The target, a bacterial methylated-DNA-[protein]-cysteine S-methyltransferase DNA binding domain-containing protein: MNARPGGGAQPHDRPNQETDVAPARSPRPAARSPRSFGSRVYGLVRRIPRGRVVSYGGVAAMLGSPRAARGVGYALSALGPETNVPWWRVVNRNGEISIKGDPALAALQRSLLKKEGVSFSRAGRIDWTRFGWRGPRGGASA

The starting binder, a 113-residue nanobody (VHH): EVQLVESGGGVVQPGGSLRLSCVASRIIVRLSVMAWYRQTPGNQRDWLATIVDEDDTEYADSVKGRFTVSRDNAKNTVYLQMNSLRPEDTALYYCRDVLNNYWGQGTLVTVSS

The predicted pose of the binder on its target:
Amino acid sequence: MNARPGGGAQPHDRPNQETDVAPARSPRPAARSPRSFGSRVYGLVRRIPRGRVVSYGGVAAMLGSPRAARGVGYALSALGPETNVPWWRVVNRNGEISIKGDPALAALQRSLLKKEGVSFSRAGRIDWTRFGWRGPRGGASA
Amino acid sequence: EVQLVESGGGVVQPGGSLRLSCVASRIIVRLSVMAWYRQTPGNQRDWLATIVDEDDTEYADSVKGRFTVSRDNAKNTVYLQMNSLRPEDTALYYCRDVLNNYWGQGTLVTVSS
């Protein structure tokens, strides 16, 4: 049973910028070439191994957009209930689950990570040296 | 069309107990993440407890040790057993389907001093 989206640091639901209105000059752009930012987030997050975590900024950096951590959060918050994207493997840079605004989703995220063997300190932090994922090259041989 | 219907609220003396029920329709409680909240007038809803499955429950510090969340999957029902009730537990209590963000209408608990 896949848990639902809603990683901790969600932006609000705004209708957003997949509005492709801006470039009057581009001949018809291959606008989502190869894929939209959200789709790239989902593809990368699917590659996070069971029992490993990445920060929102880490996902953004691995996608070549190191300043886009908020966009990663937004993309994960837009996941539907039936998603198979393992959104719970994305945490903040302190190794914490952000429960600001939704402690019930935070409880779910913690439960999913614990079932994958991830442990939390008394302060609620995940040890990056034990559980951090270094990216596809780091995990690609496995 | 999803409905969550809370019941079991009422008036109880301090130190007393109540069991709240939340009957769900159009979702399967066993496959859901369910939570309890409460709200007093003029305040935001406060999270109390979450059940992911029978071995995986979490509680707010304010109720830990006094409240227990559980479920009966055959009845598609979630429970909140509330013990050692205090006047500050007086509130409207809500059940929530966390993943789909559905809320019930609430059941009122009054702990009279």
């Amino acid at each position: 049973m896949n848990a639902r989206p809603g990683g901790g640091a969600q932006p609000h639901d705004r209708p957003n910028q997949e509005t492709d209105v801006a470039p009057a000059r581009s001949p018809r752009p291959a606008a989502r070439s190869p894929r939209s930012f959200g789709s790239r987030v989902y593809g990368l997050v699917r590659r996070i191994p069971r029992g490993r975590v990445v920060s929102y900024g880490g996902v953004a950096a691995m996608l070549g957009s190191p300043r886009a951590a908020r966009g990663v959060g937004y993309a994960l918050s837009a996941l539907g209930p039936e998603t198979n994207v393992p959104w719970w493997r994305v945490v903040n840079r302190n190794g914490e689950i952000s429960i600001k605004g939704d402690p019930a989703l935070a409880a779910l995220q913690r439960s999913l990570l614990k079932k994958e063997g991830v442990s939390f300190s008394r302060a609620g932090r995940i040890d990056w040296t034990r559980f951090g994922w270094r990216g596809p090259r780091g995990g690609a041989s496995a | 069309e999803v409905q969550l219907v809370e019941s079991g609220g009422g008036v109880v003396q301090p130190g007393g107990s109540l069991r709240l029920s939340c009957v769900a329709s159009r979702i399967i409680v066993r496959l859901s993440v369910m939570a309890w909240y409460r709200q007093t007038p003029g305040n935001q809803r406060d999270w109390l407890a979450t059940i992911v499955d029978e071995d995986d429950t979490e509680y707010a510090d304010s109720v830990k040790g006094r409240f227990t969340v559980s479920r009966d999957n055959a009845k598609n029902t979630v429970y909140l057993q509330m013990n050692s009730l205090r006047p500050e537990d007086t509130a409207l209590y809500y059940c929530r389907d966390v993943l789909n963000n559905y809320w019930g209408q609430g059941t009122l608990v009054t702990v009279s001093s």

The site was the target's helical stretch from Pro103 to Lys115, with the loop residue Asp102 just before it. Numbering is sequential along each chain, not an antibody scheme. All structures here were computed, and every verdict on binding comes from a prediction about the interface, not a measurement.

At the start, the binder's Val33, Trp47, Thr50, Val52 and Val98 covered a nonpolar patch made of the target's Pro103, Ala104, Leu105, Ala107 and Leu108. Around it, the binder's Arg96, Glu58 and Asp53 formed salt bridges with the target's Asp102, Arg110 and Lys115, respectively. Each mutant was built on the working design, meaning the best one up to that point, and compared with it.

The first replacement evaluated was L31F, at a CDR1 leucine with no steady hold on the target. The mutant was predicted to bind about as tightly as the working design, so it was not kept. Phe31 found no partner either, and the binder's Glu58 lost its packing against the target's Arg110. A larger hydrophobic group presumably earned nothing with no surface to bury.

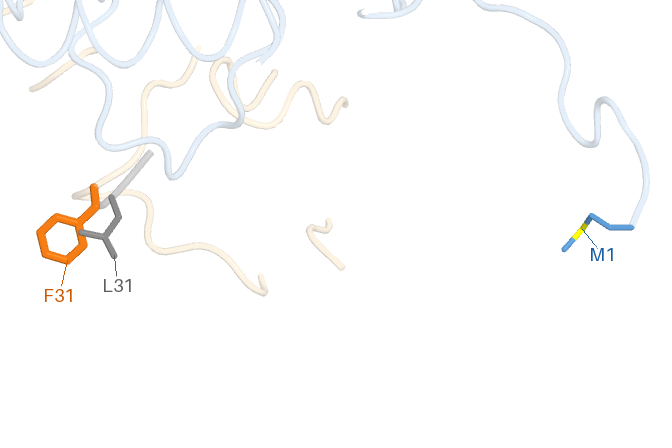
L31F near the target's Met1, with the old side chain in gray, the new one in orange and the target in blue. These views use one predicted model apiece and draw its polar contacts as dashes; the description keeps to bonds found in a majority of the models.

A35L and L99P went in together. Ala35 in CDR1 had just grazed the target's Ala104, and Leu99 in CDR3 had rested against its Arg4. The predicted effect on binding was strongly unfavorable, and the complex could not be modelled reliably. Leucine could have crowded the interface, or proline could have bent CDR3 out of shape; this pair alone could not tell which.

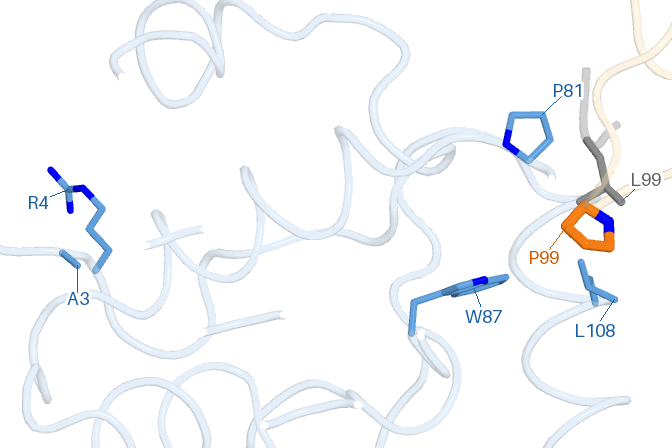
L99P with the target's Ala3, Arg4, Pro81, Trp87 and Leu108.

R96Q changed the CDR3 arginine that was salt-bridged to the target's Asp102. Carrying it, the binder was expected to attach far less firmly, and no trustworthy arrangement of the two proteins emerged. Glutamine can still donate hydrogen bonds, but it is shorter and uncharged, so the loss of the ion pair was the likely cause.

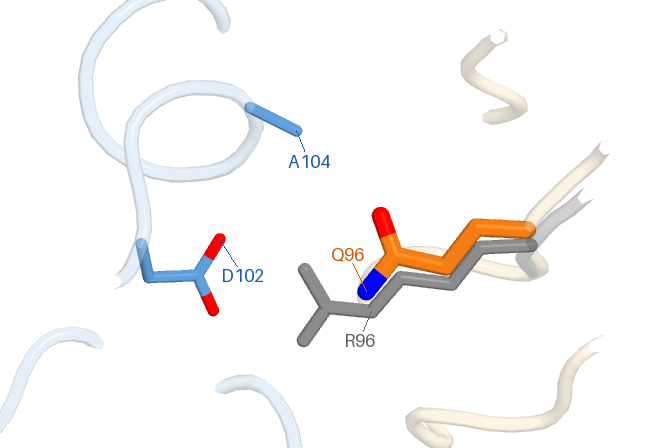
R96Q with the target's Asp102 and Ala104.

L31D put an acid in place of the CDR1 leucine, which had no lasting target contact. With this replacement, the complex was predicted to form less readily, and its geometry was uncertain. The contacts offered no explanation, although a charge here might have disturbed the loop's own conformation.

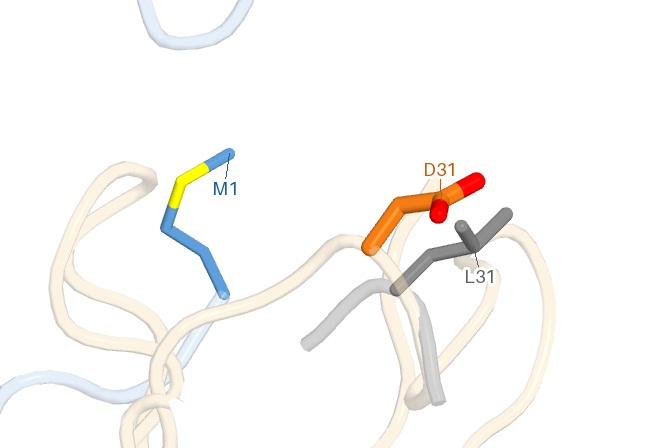
L31D near the target's Met1.

The binder was next changed by V52M, at a CDR2 valine lying against the target's Leu108 and Ser111. What followed was a predicted enhancement of binding, and this became the working design. Met52 kept those partners and added Ala107, while the binder shifted and its Glu58 gave up packing against Arg110 but retained the salt bridge. A longer, flexible side chain probably followed the helix surface better than the short, branched valine.

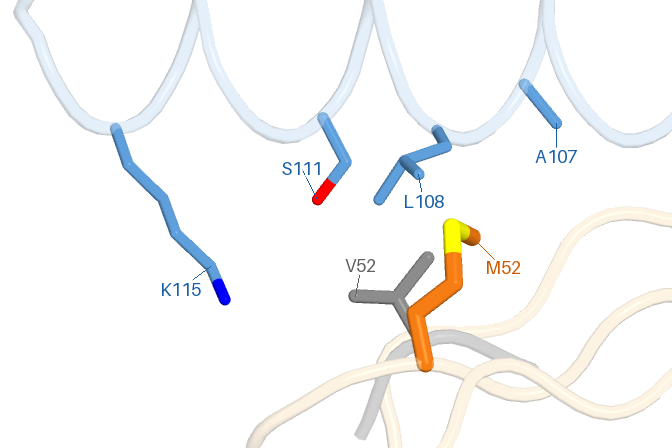
V52M with the target's Ala107, Leu108, Ser111 and Lys115.

A35L was then tried alone, again replacing the alanine that brushed the target's Ala104. It gave what was predicted to be a much poorer binder than the working design, with no dependable placement on the target. Leucine here was therefore enough for a large setback without L99P. The likely reason was too little room between the binder's sheet and the target's helix.

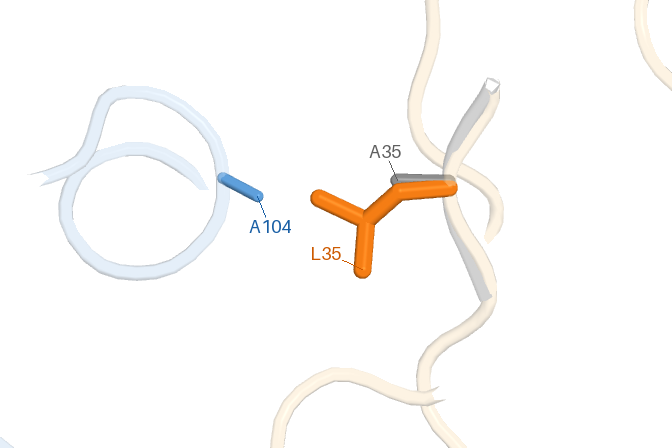
A35L beside the target's Ala104, with the mutant laid onto the earlier design's pose.

Next under evaluation were N100D and N101D in CDR3, where Asn100 had leaned on the target's Pro81 and Asn101 had no steady contact. The resulting binder was predicted to be looser than the working design. Asp100 still touched Pro81, Asp101 touched nothing consistently, and the binder moved. Neither acid gained a positive partner, so they may have cost desolvation energy for no return, though their separate effects were unknown.

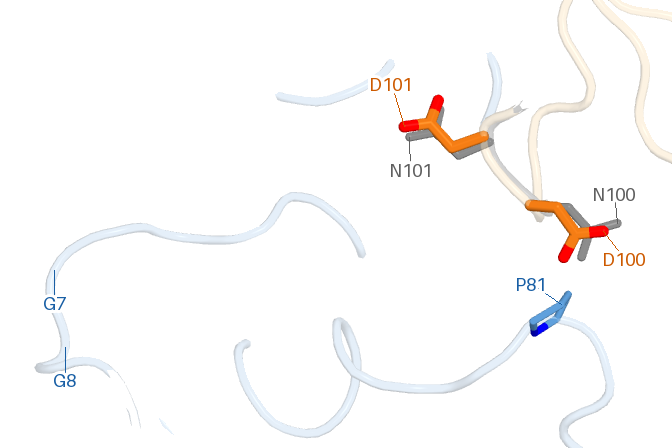
N100D and N101D with the target's Gly7, Gly8 and Pro81.

A35V made a smaller addition to the alanine at the edge of the target's Ala104. Its computed effect on binding was strongly unfavorable, and the docking was again unreliable. Valine adds only two methyl groups, but they branch close to the backbone. Together with the leucine result, this suggested a space that fitted little more than alanine.

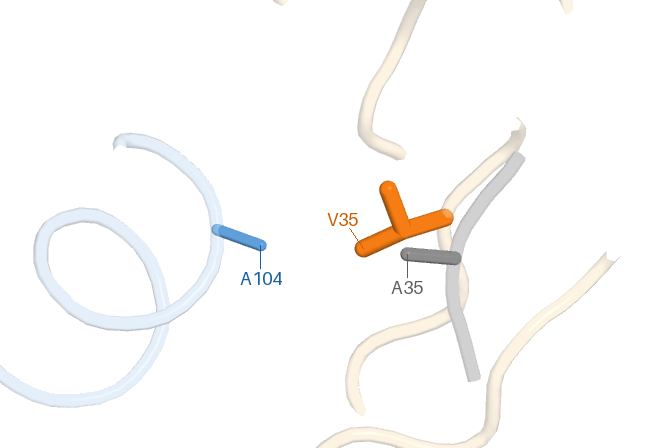
A35V beside the target's Ala104.

E58K was combined with L99S. Glu58 in CDR2 had touched the target's Ala107 and paired with Arg110, while Leu99 by now lay against Pro81 and Leu108. Carrying both, the binder was predicted to attach less firmly. Lys58 made no steady contact, and Ser99 only skimmed Leu108. In the shifted complex, the binder's Tyr37 gained a hydrogen bond to Asp102 and its Val98 reached Leu108, but Met52 left Leu108 and Asp56 lost its hydrogen bond to Ser111. Putting a positive charge opposite Arg110 and removing nonpolar surface were both plausible causes.

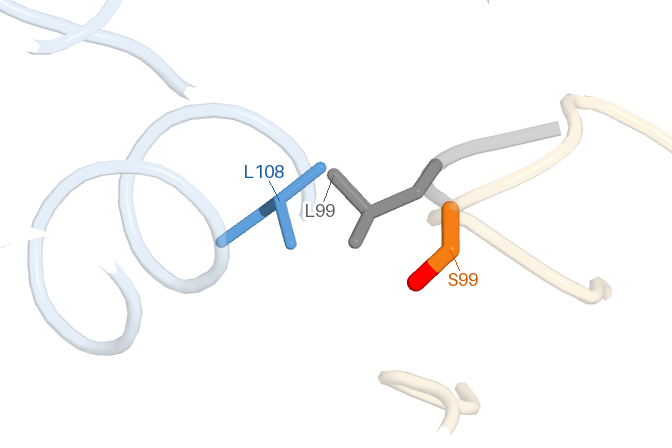
L99S beside the target's Leu108, with the old binder laid onto the new pose.

R96H offered another substitute for the arginine paired with the target's Asp102. With it, the complex was expected to form far less readily, and no credible binding mode was found. Histidine is shorter and mostly neutral at physiological pH. Like glutamine, it probably lacked the reach and charge that Asp102 called for.

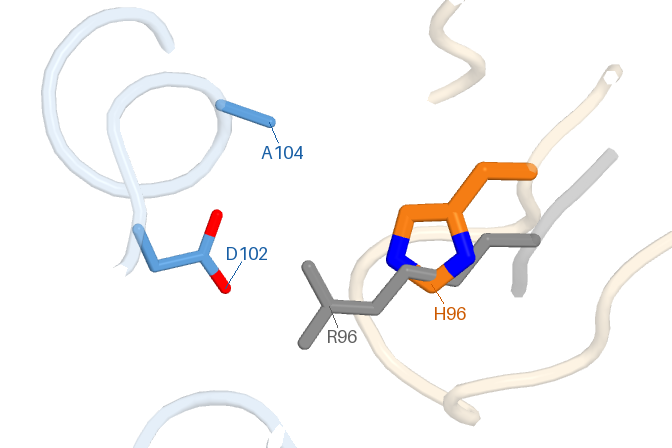
R96H with the target's Asp102 and Ala104.

The binder was then changed by D56P, at a CDR2 aspartate hydrogen-bonded to the target's Ser111. The predicted consequence was stronger binding, and the replacement joined V52M in the working design. Pro56 itself had no steady contact, but the binder settled differently. New hydrogen bonds ran from its Glu54 to Ser111, its Tyr37 to Asp102 and its Leu31 backbone to Lys115. Meanwhile, Trp47 came off Ala104, Met52 off Leu108 and Glu58 off Ala107. Proline restricts the backbone, so it may have held CDR2 in a shape that let Glu54 take over at Ser111.

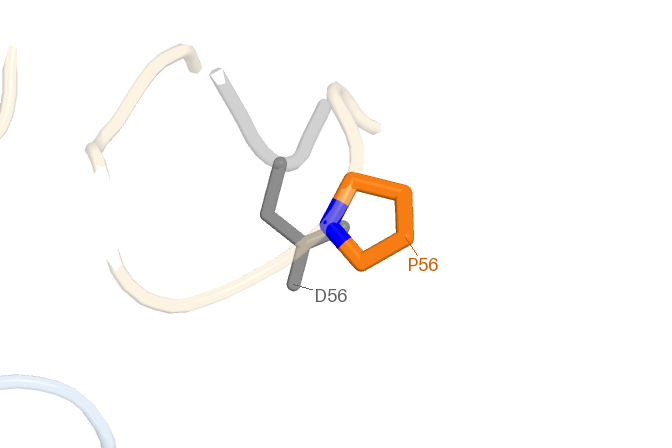
D56P, with the old binder laid onto the new pose and no target residue close enough to draw.

L31K and V33P both altered CDR1, where the Leu31 backbone now bonded to the target's Lys115 and Val33 sat against Leu108. The pair was predicted to make a poorer binder than the working design. Pro33 still met Leu108, but Lys31 had no steady contact. As the binder moved, its Met52 lost packing with Ser111, and its Glu54 with Ser111 and Lys114. Repulsion from Lys115 or a loop distorted by proline could each have contributed.

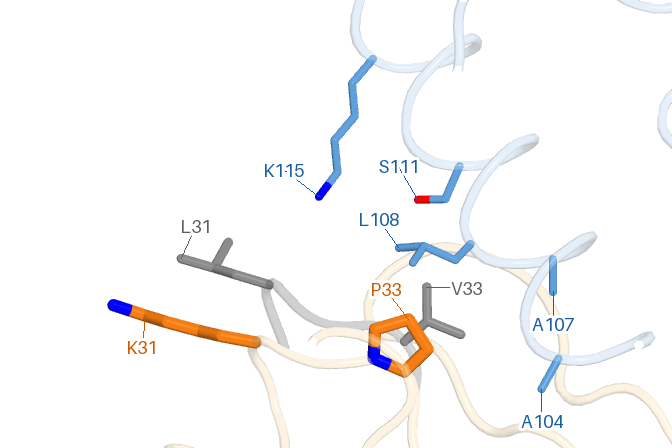
L31K and V33P with the target's Ala104, Ala107, Leu108, Ser111 and Lys115.

The replacement evaluated next was V98W, at a CDR3 valine nestled against the target's Ala104 and Leu108. The resulting binder was modelled as far looser than the working design, and its position on the target could not be pinned down. Tryptophan is largely nonpolar, as this patch is, but its broad, rigid ring was probably too much for the space.

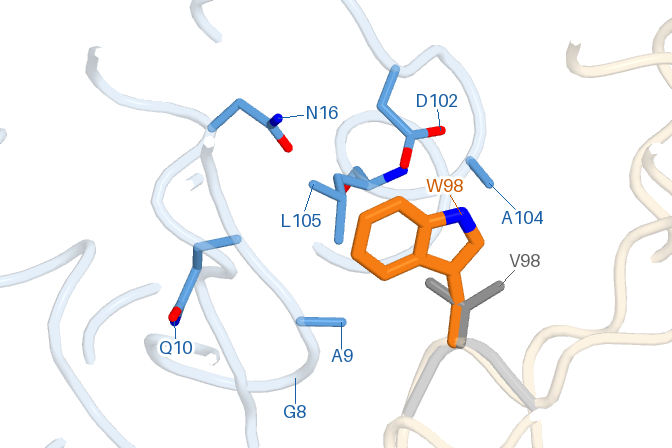
V98W near the target's Asp102, Ala104 and Leu105, with the mutant laid onto the earlier design's pose.

L99F enlarged the neighboring leucine, which touched the target's Leu108. It had essentially no predicted effect on binding and was not carried forward. Phe99 kept Leu108 and also reached Leu112, with a shift in the binder's position. This spot apparently had room for a ring, but the extra contact brought no net gain.

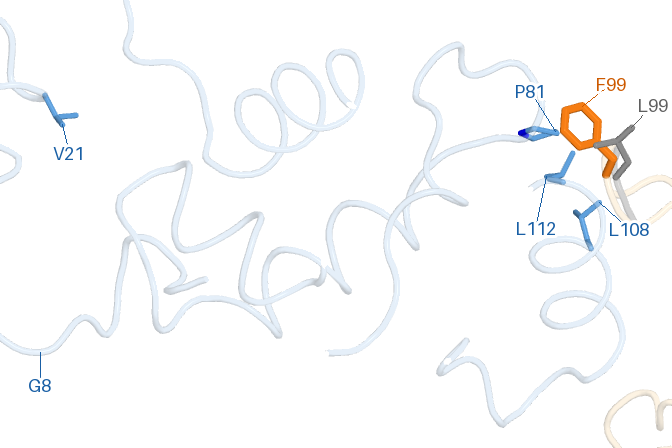
L99F with the target's Gly8, Val21, Pro81, Leu108 and Leu112.

V33I added one carbon to the CDR1 valine resting on the target's Leu108. Carrying it, the binder was predicted to attach much less firmly. Ile33 still touched Leu108, but the binder was displaced. Its Leu31 and Glu54 lost their hydrogen bonds to Lys115 and Ser111, and its Met52 lost Ala107. Even this conservative replacement seemed to act as a wedge in an already snug fit.

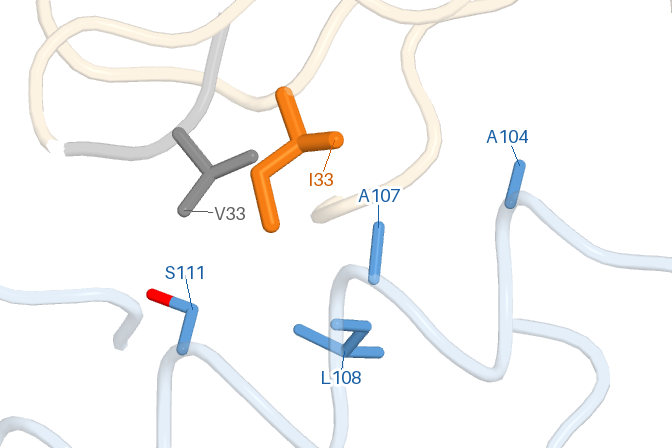
V33I with the target's Ala104, Ala107, Leu108 and Ser111.

M52N came with L99V. Met52 had been lying against the target's Ala107 and Ser111, and Leu99 against Leu108. With both replacements, the complex was expected to form about as readily, so the working design stood. The binder shifted, leaving Asn52 in only light contact with Ala107 and Ser111, and Val99 with Pro81 and Leu108. The contacts did not explain why thinner packing cost so little, but methionine was evidently not indispensable in this setting.

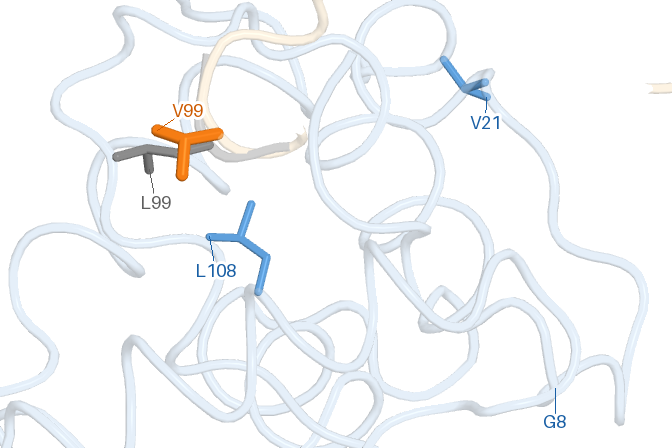
L99V with the target's Gly8, Val21 and Leu108.

The binder was changed by L31P and V98M together. Leu31 had bonded to the target's Lys115 through its backbone, and Val98 had touched Ala104 and Leu108. An enhancement of binding was predicted, and both were kept. Met98 held those contacts and added Leu105. Pro31 had no steady contact, but the binder's Ser32 took up a hydrogen bond to Lys115, while its Met52 lost Ser111. Flexible methionine may have fitted where tryptophan could not, and proline may have steadied CDR1, but neither was tested alone.

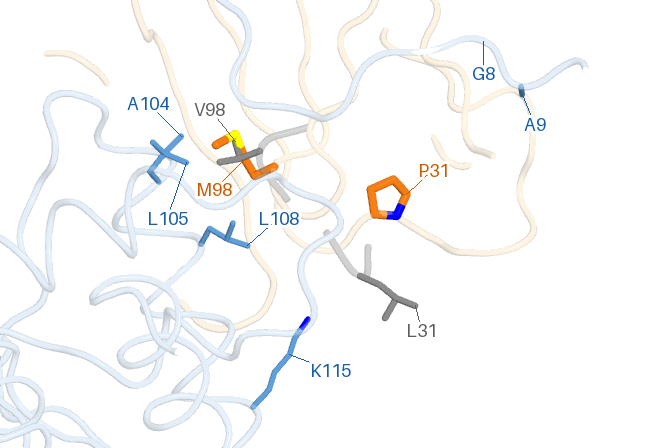
L31P and V98M with the target's Gly8, Ala9, Ala104, Leu105, Leu108 and Lys115.

The best design overall carried L31P, V52M, D56P and V98M. It was predicted to bind far better than the start, with a confidently modelled interface.

Its sequence: EVQLVESGGGVVQPGGSLRLSCVASRIIVRPSVMAWYRQTPGNQRDWLATIMDEDPTEYADSVKGRFTVSRDNAKNTVYLQMNSLRPEDTALYYCRDMLNNYWGQGTLVTVSS

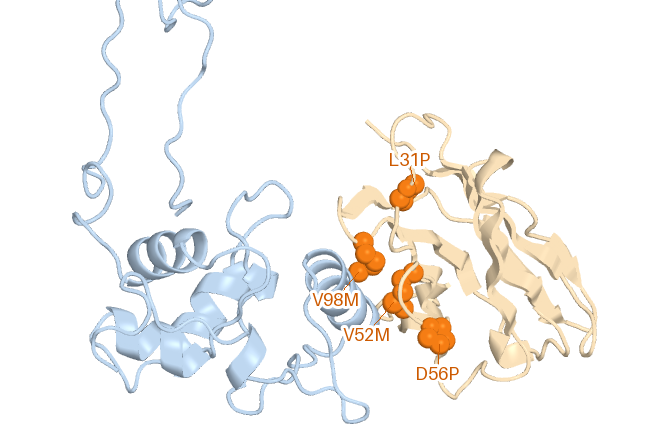
The final complex, with the target in pale blue, the binder in pale orange and the side chains that differ from the start as orange spheres.

Taken together, the predictions favored closely fitted nonpolar side chains over the target's Ala104, Leu105, Ala107 and Leu108. On the binder, that meant alanine at 35, valine at 33 and methionine at 52 and 98, with Trp47 and Thr50 covering Pro103 and Ala104. Position 99 was more forgiving, taking leucine or phenylalanine against Leu108.

Around that patch, they favored complementary charge, above all the binder's Arg96 opposite the target's Asp102, which Tyr37 also hydrogen-bonded. Toward the helix's basic end, the binder's Glu58 paired with Arg110, Asp55 with Arg110 and Lys114, and Glu54 with Lys115, while Glu54 and Ser32 supplied hydrogen bonds to Ser111 and Lys115. Proline was favored at 56 and accepted at 31 alongside Met98, probably for loop shape.

The predictions argued most strongly against extra bulk at 33 or 35, tryptophan at 98 and giving up Arg96. Aspartate at 31 and the pair of acids at 100 and 101 were also disfavored, as were lysine at 31 or 58 and proline at 33, though those were only seen in combinations.